Nanobody changes at the strand face of NapD

A histidine, able both to hydrogen-bond and to pack through its ring, marked this site on the chaperone NapD from Endozoicomonas montiporae. It lay on a strand just beyond a run of leucine, valine and tyrosine. All structures and binding effects described here came from computer prediction, not from laboratory tests.

Target sequence: MKHSTIDPVNDKAFTIAGLVVHTLPGCSASVADTLNGFAGVEVHQADPTGKLVVTVEEQAGEKTMIDTISRINQTQGVMSAALVYSHQGTED

Starting binder, a 114-residue nanobody: QVQLVESGGGLVQVGGSLRLSCVVSGSIFDIYGMGWYRQAPGKRREMVADILPFGRTNYAGSVKGRFTISRDNAKKTSYLQMNNVKPEDTGVYYCRLRGLGDYWGQGTQVTVSS

Structure prediction before any mutation:
């Protein structure tokens, strides 16, 4: 195992997903706090009806998007998570 | 019905500056990306710049350092500041909005004269 070649230049693709998450009544603040603790996850809006606007970012070389969205769906108080935006960026 | 309206195109001299605007009207979902594309005669439409929902930007290599994309979410508007323009920047510039749907403006002509 002589050298690891984690080379960010060769693996420049990144992915951002935008989700609308609906929570159980009364849970939006606690769910938002929980989701903000997940790596690559940021809650941008939370309203009293239980709607959260969330982004999930997968860094270059990582394959974490599916697992992260699964964790969001499995979070206590989450009723649903719908993908409404995605972007894969790279340097051209 | 979502509409994207570009403005600010026109004639600009080599080395000059121009600012394009794109205003989104209609009901749009909470999360969307905005971008600018261009097409010169006889060429494919190419990405120029995009800006993600919360501010991250990406640029084509040919415009890095010369063009700046920005957005004003309250006004549902994207801007493309074009500085130090070159003849190869001539083309029709299209605004794009991506979110729950994928929408394009009708384009605005930019012509760089020497």
């Amino acid at each position: 195992m002589k050298h690891s070649t984690i080379d960010p230049v060769n693996d420049k693709a990144f992915t951002i997903a935008g989700l609308v998450v609906h929570t159980l009544p009364g849970c939006s603040a606690s769910v938002a706090d929980t989701l903000n603790g997940f790596a690559g996850v940021e809650v941008h809006q939370a309203d009293p009806t239980g709607k959260l606007v969330v982004t999930v970012e997968e860094q270059a070389g990582e394959k974490t998007m599916i697992d992260t969205i699964s964790r969001i769906n499995q979070t206590q108080g989450v009723m649903s998570a719908a993908l409404v935006y995605s972007h894969q960026g790279t340097e051209d | 019905q979502v509409q994207l309206v570009e403005s600010g195109g026109g004639l600009v001299q080599v080395g000059g500056s121009l600012r394009l605007s794109c205003v989104v009207s209609g009901s749009i979902f909470d999360i969307y990306g905005m971008g600018w594309y261009r097409q010169a005669p006889g060429k494919r439409r190419e990405m120029v710049a995009d800006i993600l929902p919360f501010g991250r930007t990406n640029y084509a290599g040919s415009v890095k350092g010369r063009f700046t994309i920005s957005r004003d979410n309250a006004k549902k508007t994207s801007y493309l500041q074009m500085n130090n323009v070159k003849p190869e920047d001539t083309g029709v510039y299209y605004c794009r909005l991506r979110g729950l749907g994928d929408y394009w403006g009708q384009g605005t002509q930019v012509t760089v004269s020497s």

Numbering ran sequentially along each chain rather than by an antibody scheme. Changes were always to the binder, and each candidate was compared with the parent sequence, the best design up to that point.

The first candidate made Gly33→Val in CDR1 and Asn58→Thr in CDR2. Neither old residue had definable contacts, since the starting binder had no reliable placement. The pair produced much tighter predicted binding and became the parent sequence. Val33 rested on target Tyr85, and Thr58 hydrogen-bonded to target His87. Adding a hydrophobic side chain and a short polar one may have anchored the binder, though their shares could not be separated.

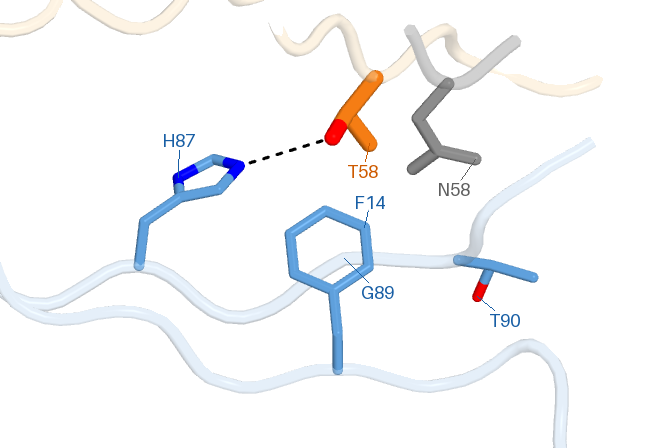
Asn58→Thr near target Phe14 and His87, with the old side chain gray, the new one orange and target residues blue. Only one of the repeated predictions is pictured each time, with dashes for its possible hydrogen bonds; only those that persist from model to model count as bonds in the text.

Tyr32→Leu in CDR1 came with Arg98→Glu in CDR3. The tyrosine had lain against target Val84, while the arginine hydrogen-bonded to His87 and the Ser86 backbone. With these changes, predicted affinity fell sharply. Both new residues only grazed the strand, and Thr58 traded its His87 bond for contact with target Gly89. A weakened hold around the histidine was a plausible cause.

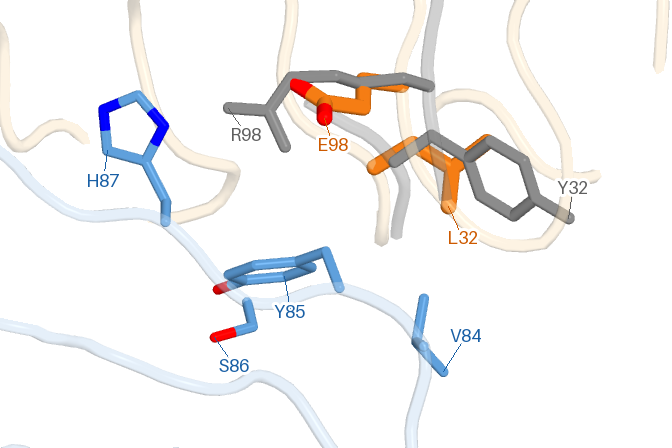
Arg98→Glu and Tyr32→Leu beside target Val84, Tyr85, Ser86 and His87.

Next came Phe54→Val, Thr58→Val and Gly99→Tyr. Phe54 had covered target His44, Val53 and Thr55, Thr58 had bonded to His87, and Gly99 had skimmed Val84 and Tyr85. The modelled complex formed far less readily, with no dependable arrangement. Losing the ring, losing the hydroxyl or crowding the strand could each have contributed.

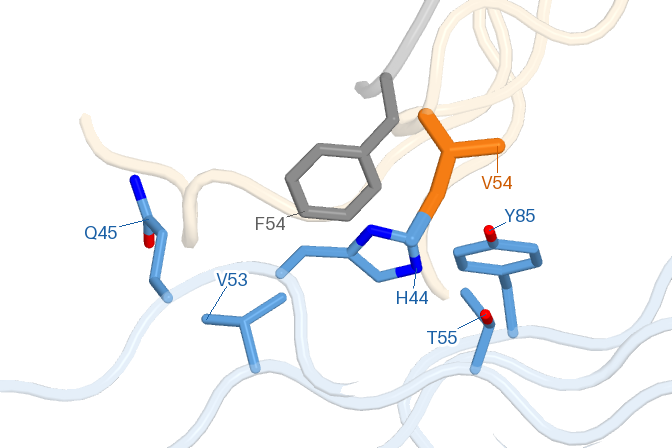
Phe54→Val near target His44, Val53 and Thr55.

Thr57→Ile altered a CDR2 residue with no lasting target contact, while Arg98→Glu replaced the partner of target Ser86 and His87. The combination was likely a major setback, as the prediction could not place the binder. Suspicion fell on losing the arginine's hydrogen bonds in this parent, although that change was not tested alone.

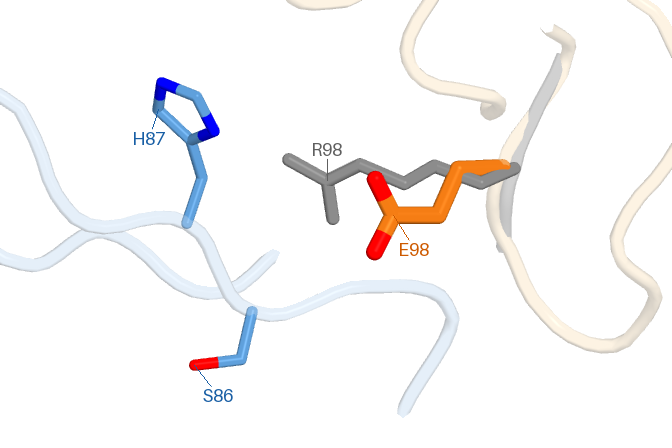
Arg98→Glu near target Ser86 and His87, overlaid on the parent's pose.

Asp50→Ala and Thr58→Val replaced CDR2 residues that both met target His87, the first by packing and the second by a hydrogen bond. I'd call the pair a heavy loser for predicted binding. No convincing complex emerged, perhaps because polar groups beside the histidine had given way to purely hydrocarbon side chains.

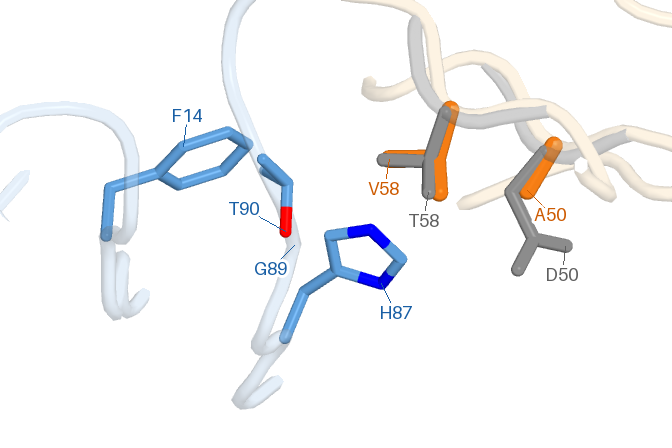
Thr58→Val and Asp50→Ala near target Phe14 and His87, overlaid on the parent's pose.

Another candidate combined Phe54→Ile, Arg56→Lys and Gly99→Pro. Phe54 had occupied the target's His44 patch, and Gly99 had brushed the strand. Arg56 had leaned on target Phe14 while forming salt bridges with Glu57 and Glu91. The trio probably impaired binding severely, leaving the modelled position uncertain. Lysine kept the charge but lacked arginine's flat, branching tip, isoleucine offered no ring, and proline may have distorted CDR3.

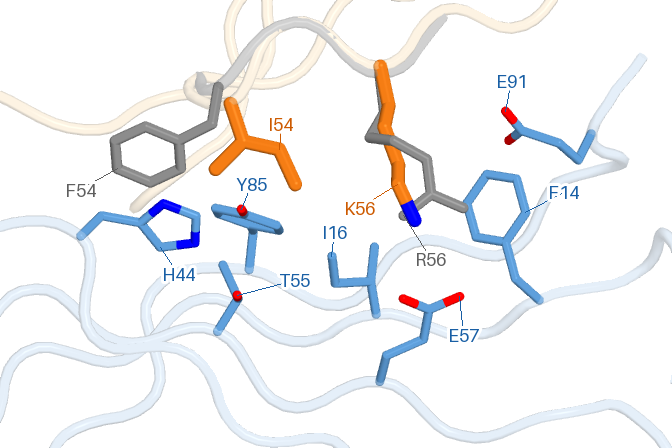
Arg56→Lys and Phe54→Ile near target Phe14, His44, Glu57 and Glu91, overlaid on the parent's pose.

Val33→Met and Leu52→Phe enlarged two hydrophobic residues. Val33 had touched target Tyr85, and Leu52 in CDR2 had nestled among Ile16, Tyr85 and His87. Against the parent sequence, they produced far looser predicted binding. The binder had no settled placement, suggesting little spare room at one or both positions.

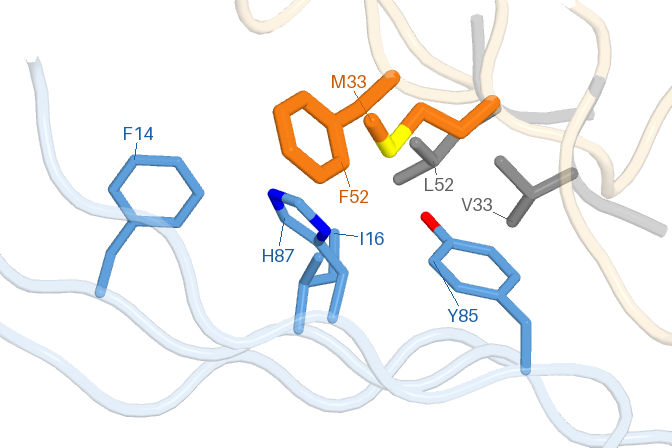
Leu52→Phe and Val33→Met near target Ile16, Tyr85 and His87.

Ile28→Asp, Tyr32→Leu and Gly99→Ala followed. Ile28 had made no persistent contact, Tyr32 had met target Val84, and Gly99 had lightly touched Val84 and Tyr85. With these in the binder, predicted affinity rose, and all three entered the parent sequence. Leu32 now packed against both Val84 and Tyr85, Ala99 skimmed the strand, and Asp28 stayed clear.

Contacts also shifted elsewhere. Binder Val33 gained His87, Leu100 gained Leu83, and Thr58 exchanged its His87 bond for packing on Phe14, while Ile31 left Val84 and Leu52 left Tyr85. The binder seemed to have reseated itself. Leu32 had also appeared in a failed candidate, so its value may have depended on its companions.

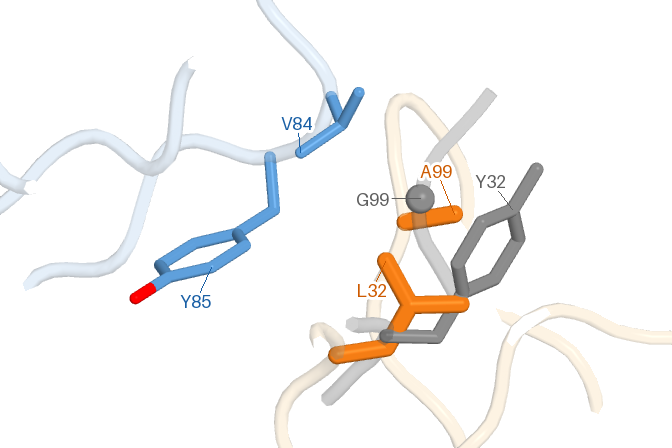
Tyr32→Leu and Gly99→Ala beside target Val84 and Tyr85.

Tyr59→Ile changed a CDR2 residue that just reached target Asp92. Alongside it, Leu100→Tyr replaced a CDR3 residue that packed against Leu83 and Val84 and made a backbone-to-backbone hydrogen bond with Val84. Upon these changes, the complex was predicted to form less readily. Both positions kept their contacts, but Leu32 came off Val84 and Tyr85, and Thr58 came off Phe14. The larger ring may have nudged the binder out of place.

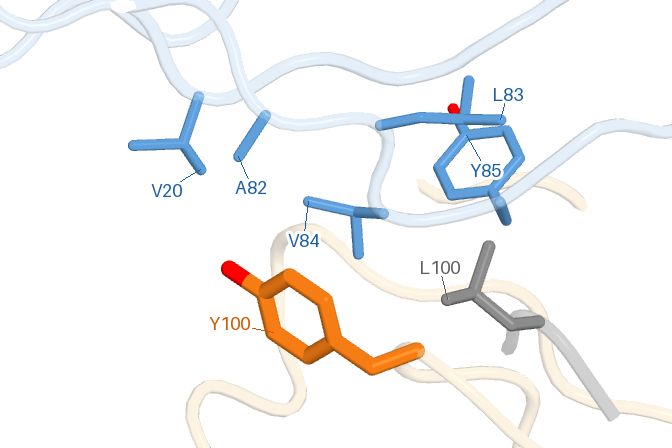
Leu100→Tyr beside target Leu83, Val84 and Tyr85.

Leu32→Ile, Arg98→Asn and Leu100→Asn all lay along the same target strand. The leucines had covered Leu83 through Tyr85, whereas Arg98 by now only brushed Tyr85 through His87. The set was likely a large setback, with no trustworthy complex predicted. Polar asparagine seemed a poor match for Leu83 and Val84, though the other changes could have shared the blame.

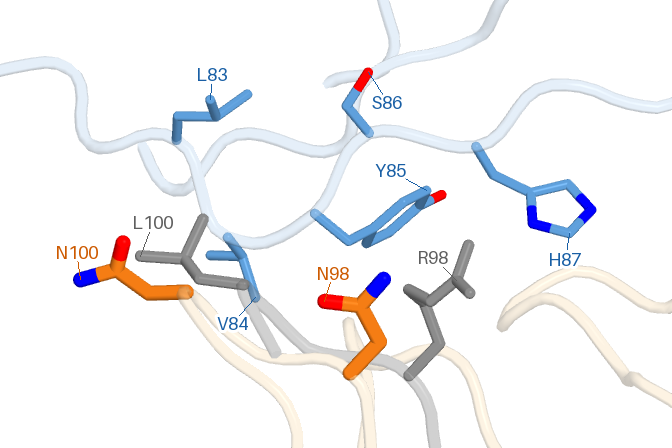
Leu100→Asn and Arg98→Asn along target Leu83 through His87.

Leu32→Ile was then paired with Leu52→Trp. The old residues had rested on target Val84 and Tyr85, and on Ile16 and His87, respectively. I'd call this a big loser for modelled binding. The binder's position was unresolved. Tryptophan may have overfilled the space, and isoleucine's branching near the backbone may have fitted poorly.

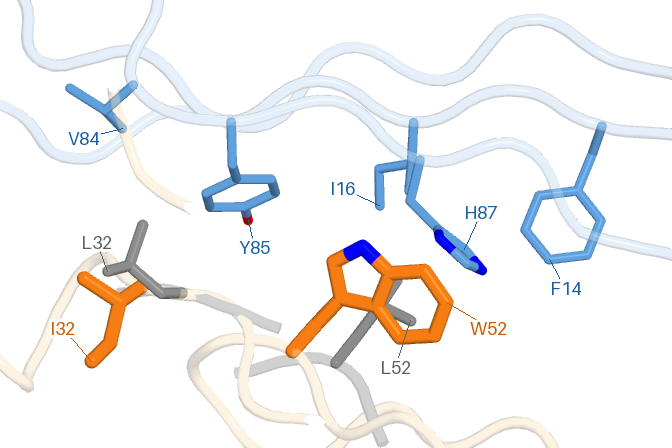
Leu52→Trp and Leu32→Ile near target Ile16, Val84, Tyr85 and His87.

Ile31→Gln replaced a CDR1 residue packed against target Val53, and Arg98→Ile replaced one loosely touching the strand. Together they probably impaired binding greatly in the model. Gln31 made only glancing contacts, including Val20 and Val53, Ile98 remained loose, and Leu32 lost its packing. An amide was presumably a poor substitute among the target's valines.

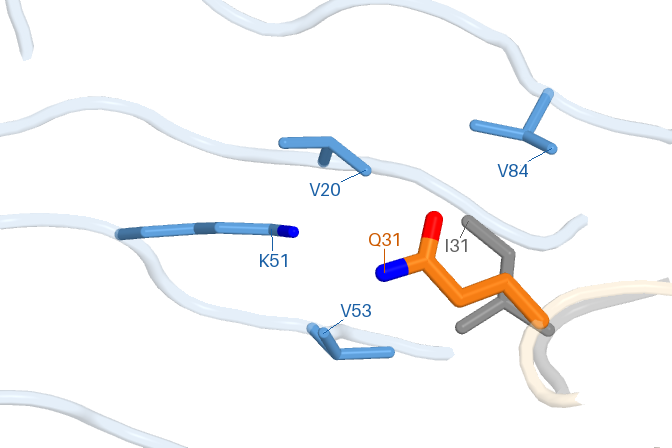
Ile31→Gln near target Val20, Lys51, Val53 and Val84.

Asp50→Ser, Tyr59→Arg and Leu100→Phe altered residues that had met target His87, Asp92 (faintly), and Leu83 and Val84, in that order. They produced much looser predicted binding than the parent sequence. Arg59 formed a salt bridge with Asp92 while framework Lys64 lost its own, and Thr57 and Arg98 gained hydrogen bonds. However, Ser50 scarcely reached His87, Phe100 lost Val84 and the backbone bond, and Leu32 lost its packing. The new polar contacts apparently could not repay a loosened grip on the strand.

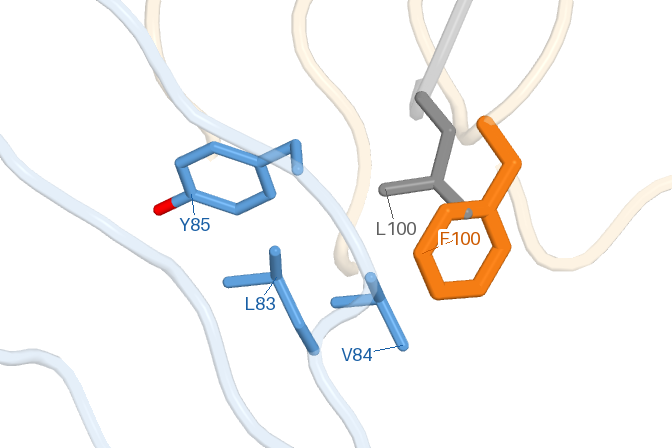
Leu100→Phe beside target Leu83, Val84 and Tyr85.

Leu32→Tyr and Val33→Gly restored starting residues where the parent had covered target Val84, Tyr85 and His87. They came with Gly101→Ser, at a CDR3 position without stable contact. Predicted affinity fell steeply, and the binder again lacked a credible placement. Removing Val33's side chain plausibly left a gap over Tyr85.

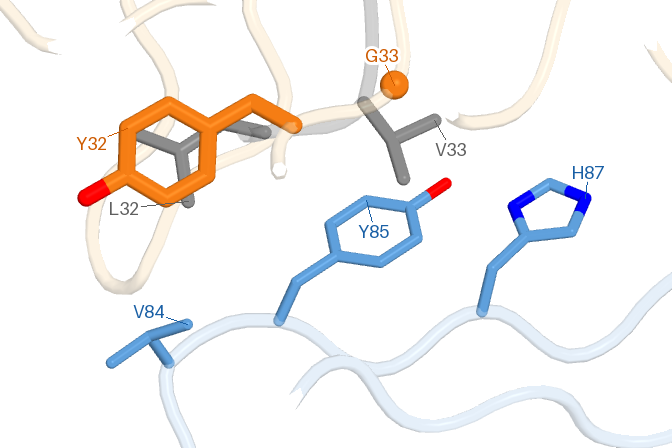
Leu32→Tyr and Val33→Gly near target Val84, Tyr85 and His87.

Leu52→His and Leu100→Trp put rings in place of the leucines facing target Ile16 and His87, and Leu83 and Val84. The modelled complex formed far less readily, with no clear docking position. As with earlier replacements at these positions, leucine's shape and hydrophobicity seemed hard to match.

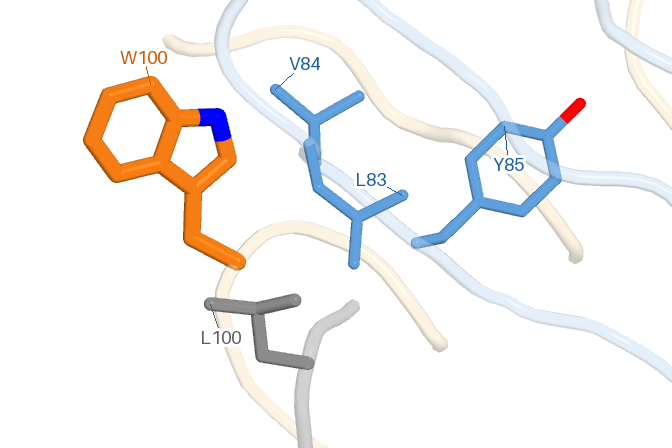
Leu100→Trp near target Leu83, Val84 and Tyr85, overlaid on the parent's pose.

Arg98→Glu was tried with Gly101→Arg. Arg98 had only skimmed target Tyr85 through His87, and Gly101 had no regular partner. By prediction, the pair was likely an improvement, and both changes were kept. Glu98 hydrogen-bonded to and packed against His87, Arg101 made no steady contact, and Leu32 gave up Tyr85. Glutamate had featured in two failures when Arg98 still held hydrogen bonds. Here it replaced a loosely engaged residue, which may explain the difference, although an indirect contribution from Arg101 remained possible.

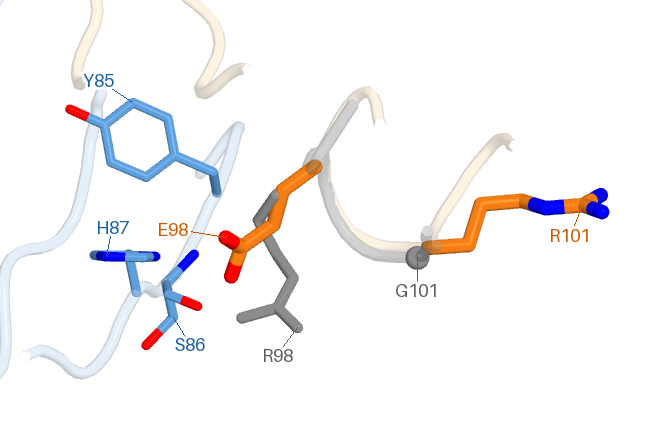
Arg98→Glu and Gly101→Arg with target Tyr85, Ser86 and His87.

That candidate was the best overall, with a confidently modelled interface and far better predicted binding than the start. It carried Ile28→Asp, Tyr32→Leu, Gly33→Val, Asn58→Thr, Arg98→Glu, Gly99→Ala and Gly101→Arg.

Final sequence: QVQLVESGGGLVQVGGSLRLSCVVSGSDFDILVMGWYRQAPGKRREMVADILPFGRTTYAGSVKGRFTISRDNAKKTSYLQMNNVKPEDTGVYYCRLEALRDYWGQGTQVTVSS

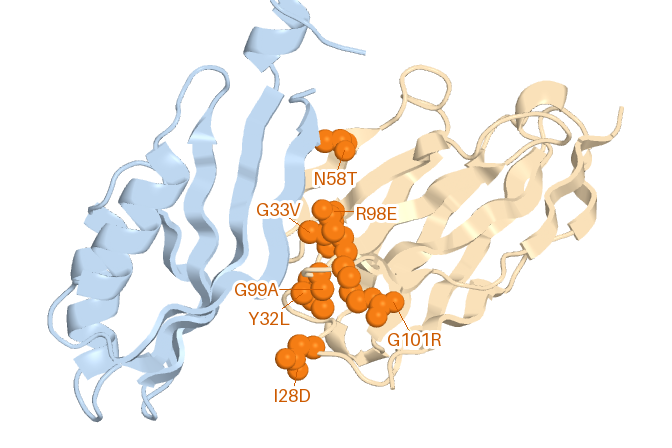
The whole final complex, with the target pale blue, the binder pale orange and side chains differing from the start as orange spheres.

The predictions favored medium-sized aliphatic side chains along the target's Leu83 to His87 strand: Leu100 on Leu83 and Val84 with its backbone bond intact, Leu32 on Val84, and Val33 and Pro53 on Tyr85. Target His87 was best served by packing from Val33 and Leu52, which also met Ile16, together with acidic Asp50 and Glu98. The glutamate succeeded only in the later background, alongside Arg101. On the neighboring strands, the models favored hydrophobic Ile31 on Val53, aromatic Phe54 over His44, Val53 and Thr55, and Thr58 on Phe14. Positive charge suited the acidic residues, with Arg56 bridging Glu57 and Glu91 and Lys64 pairing with Asp92.

Since changes always came in groups, the cautions were inferences. The predictions argued against rings at binder positions 52 and 100, polar residues at 31 and 100, shrinking Asp50 or Phe54, replacing Val33, and gaining peripheral salt bridges at the expense of close packing on the strand.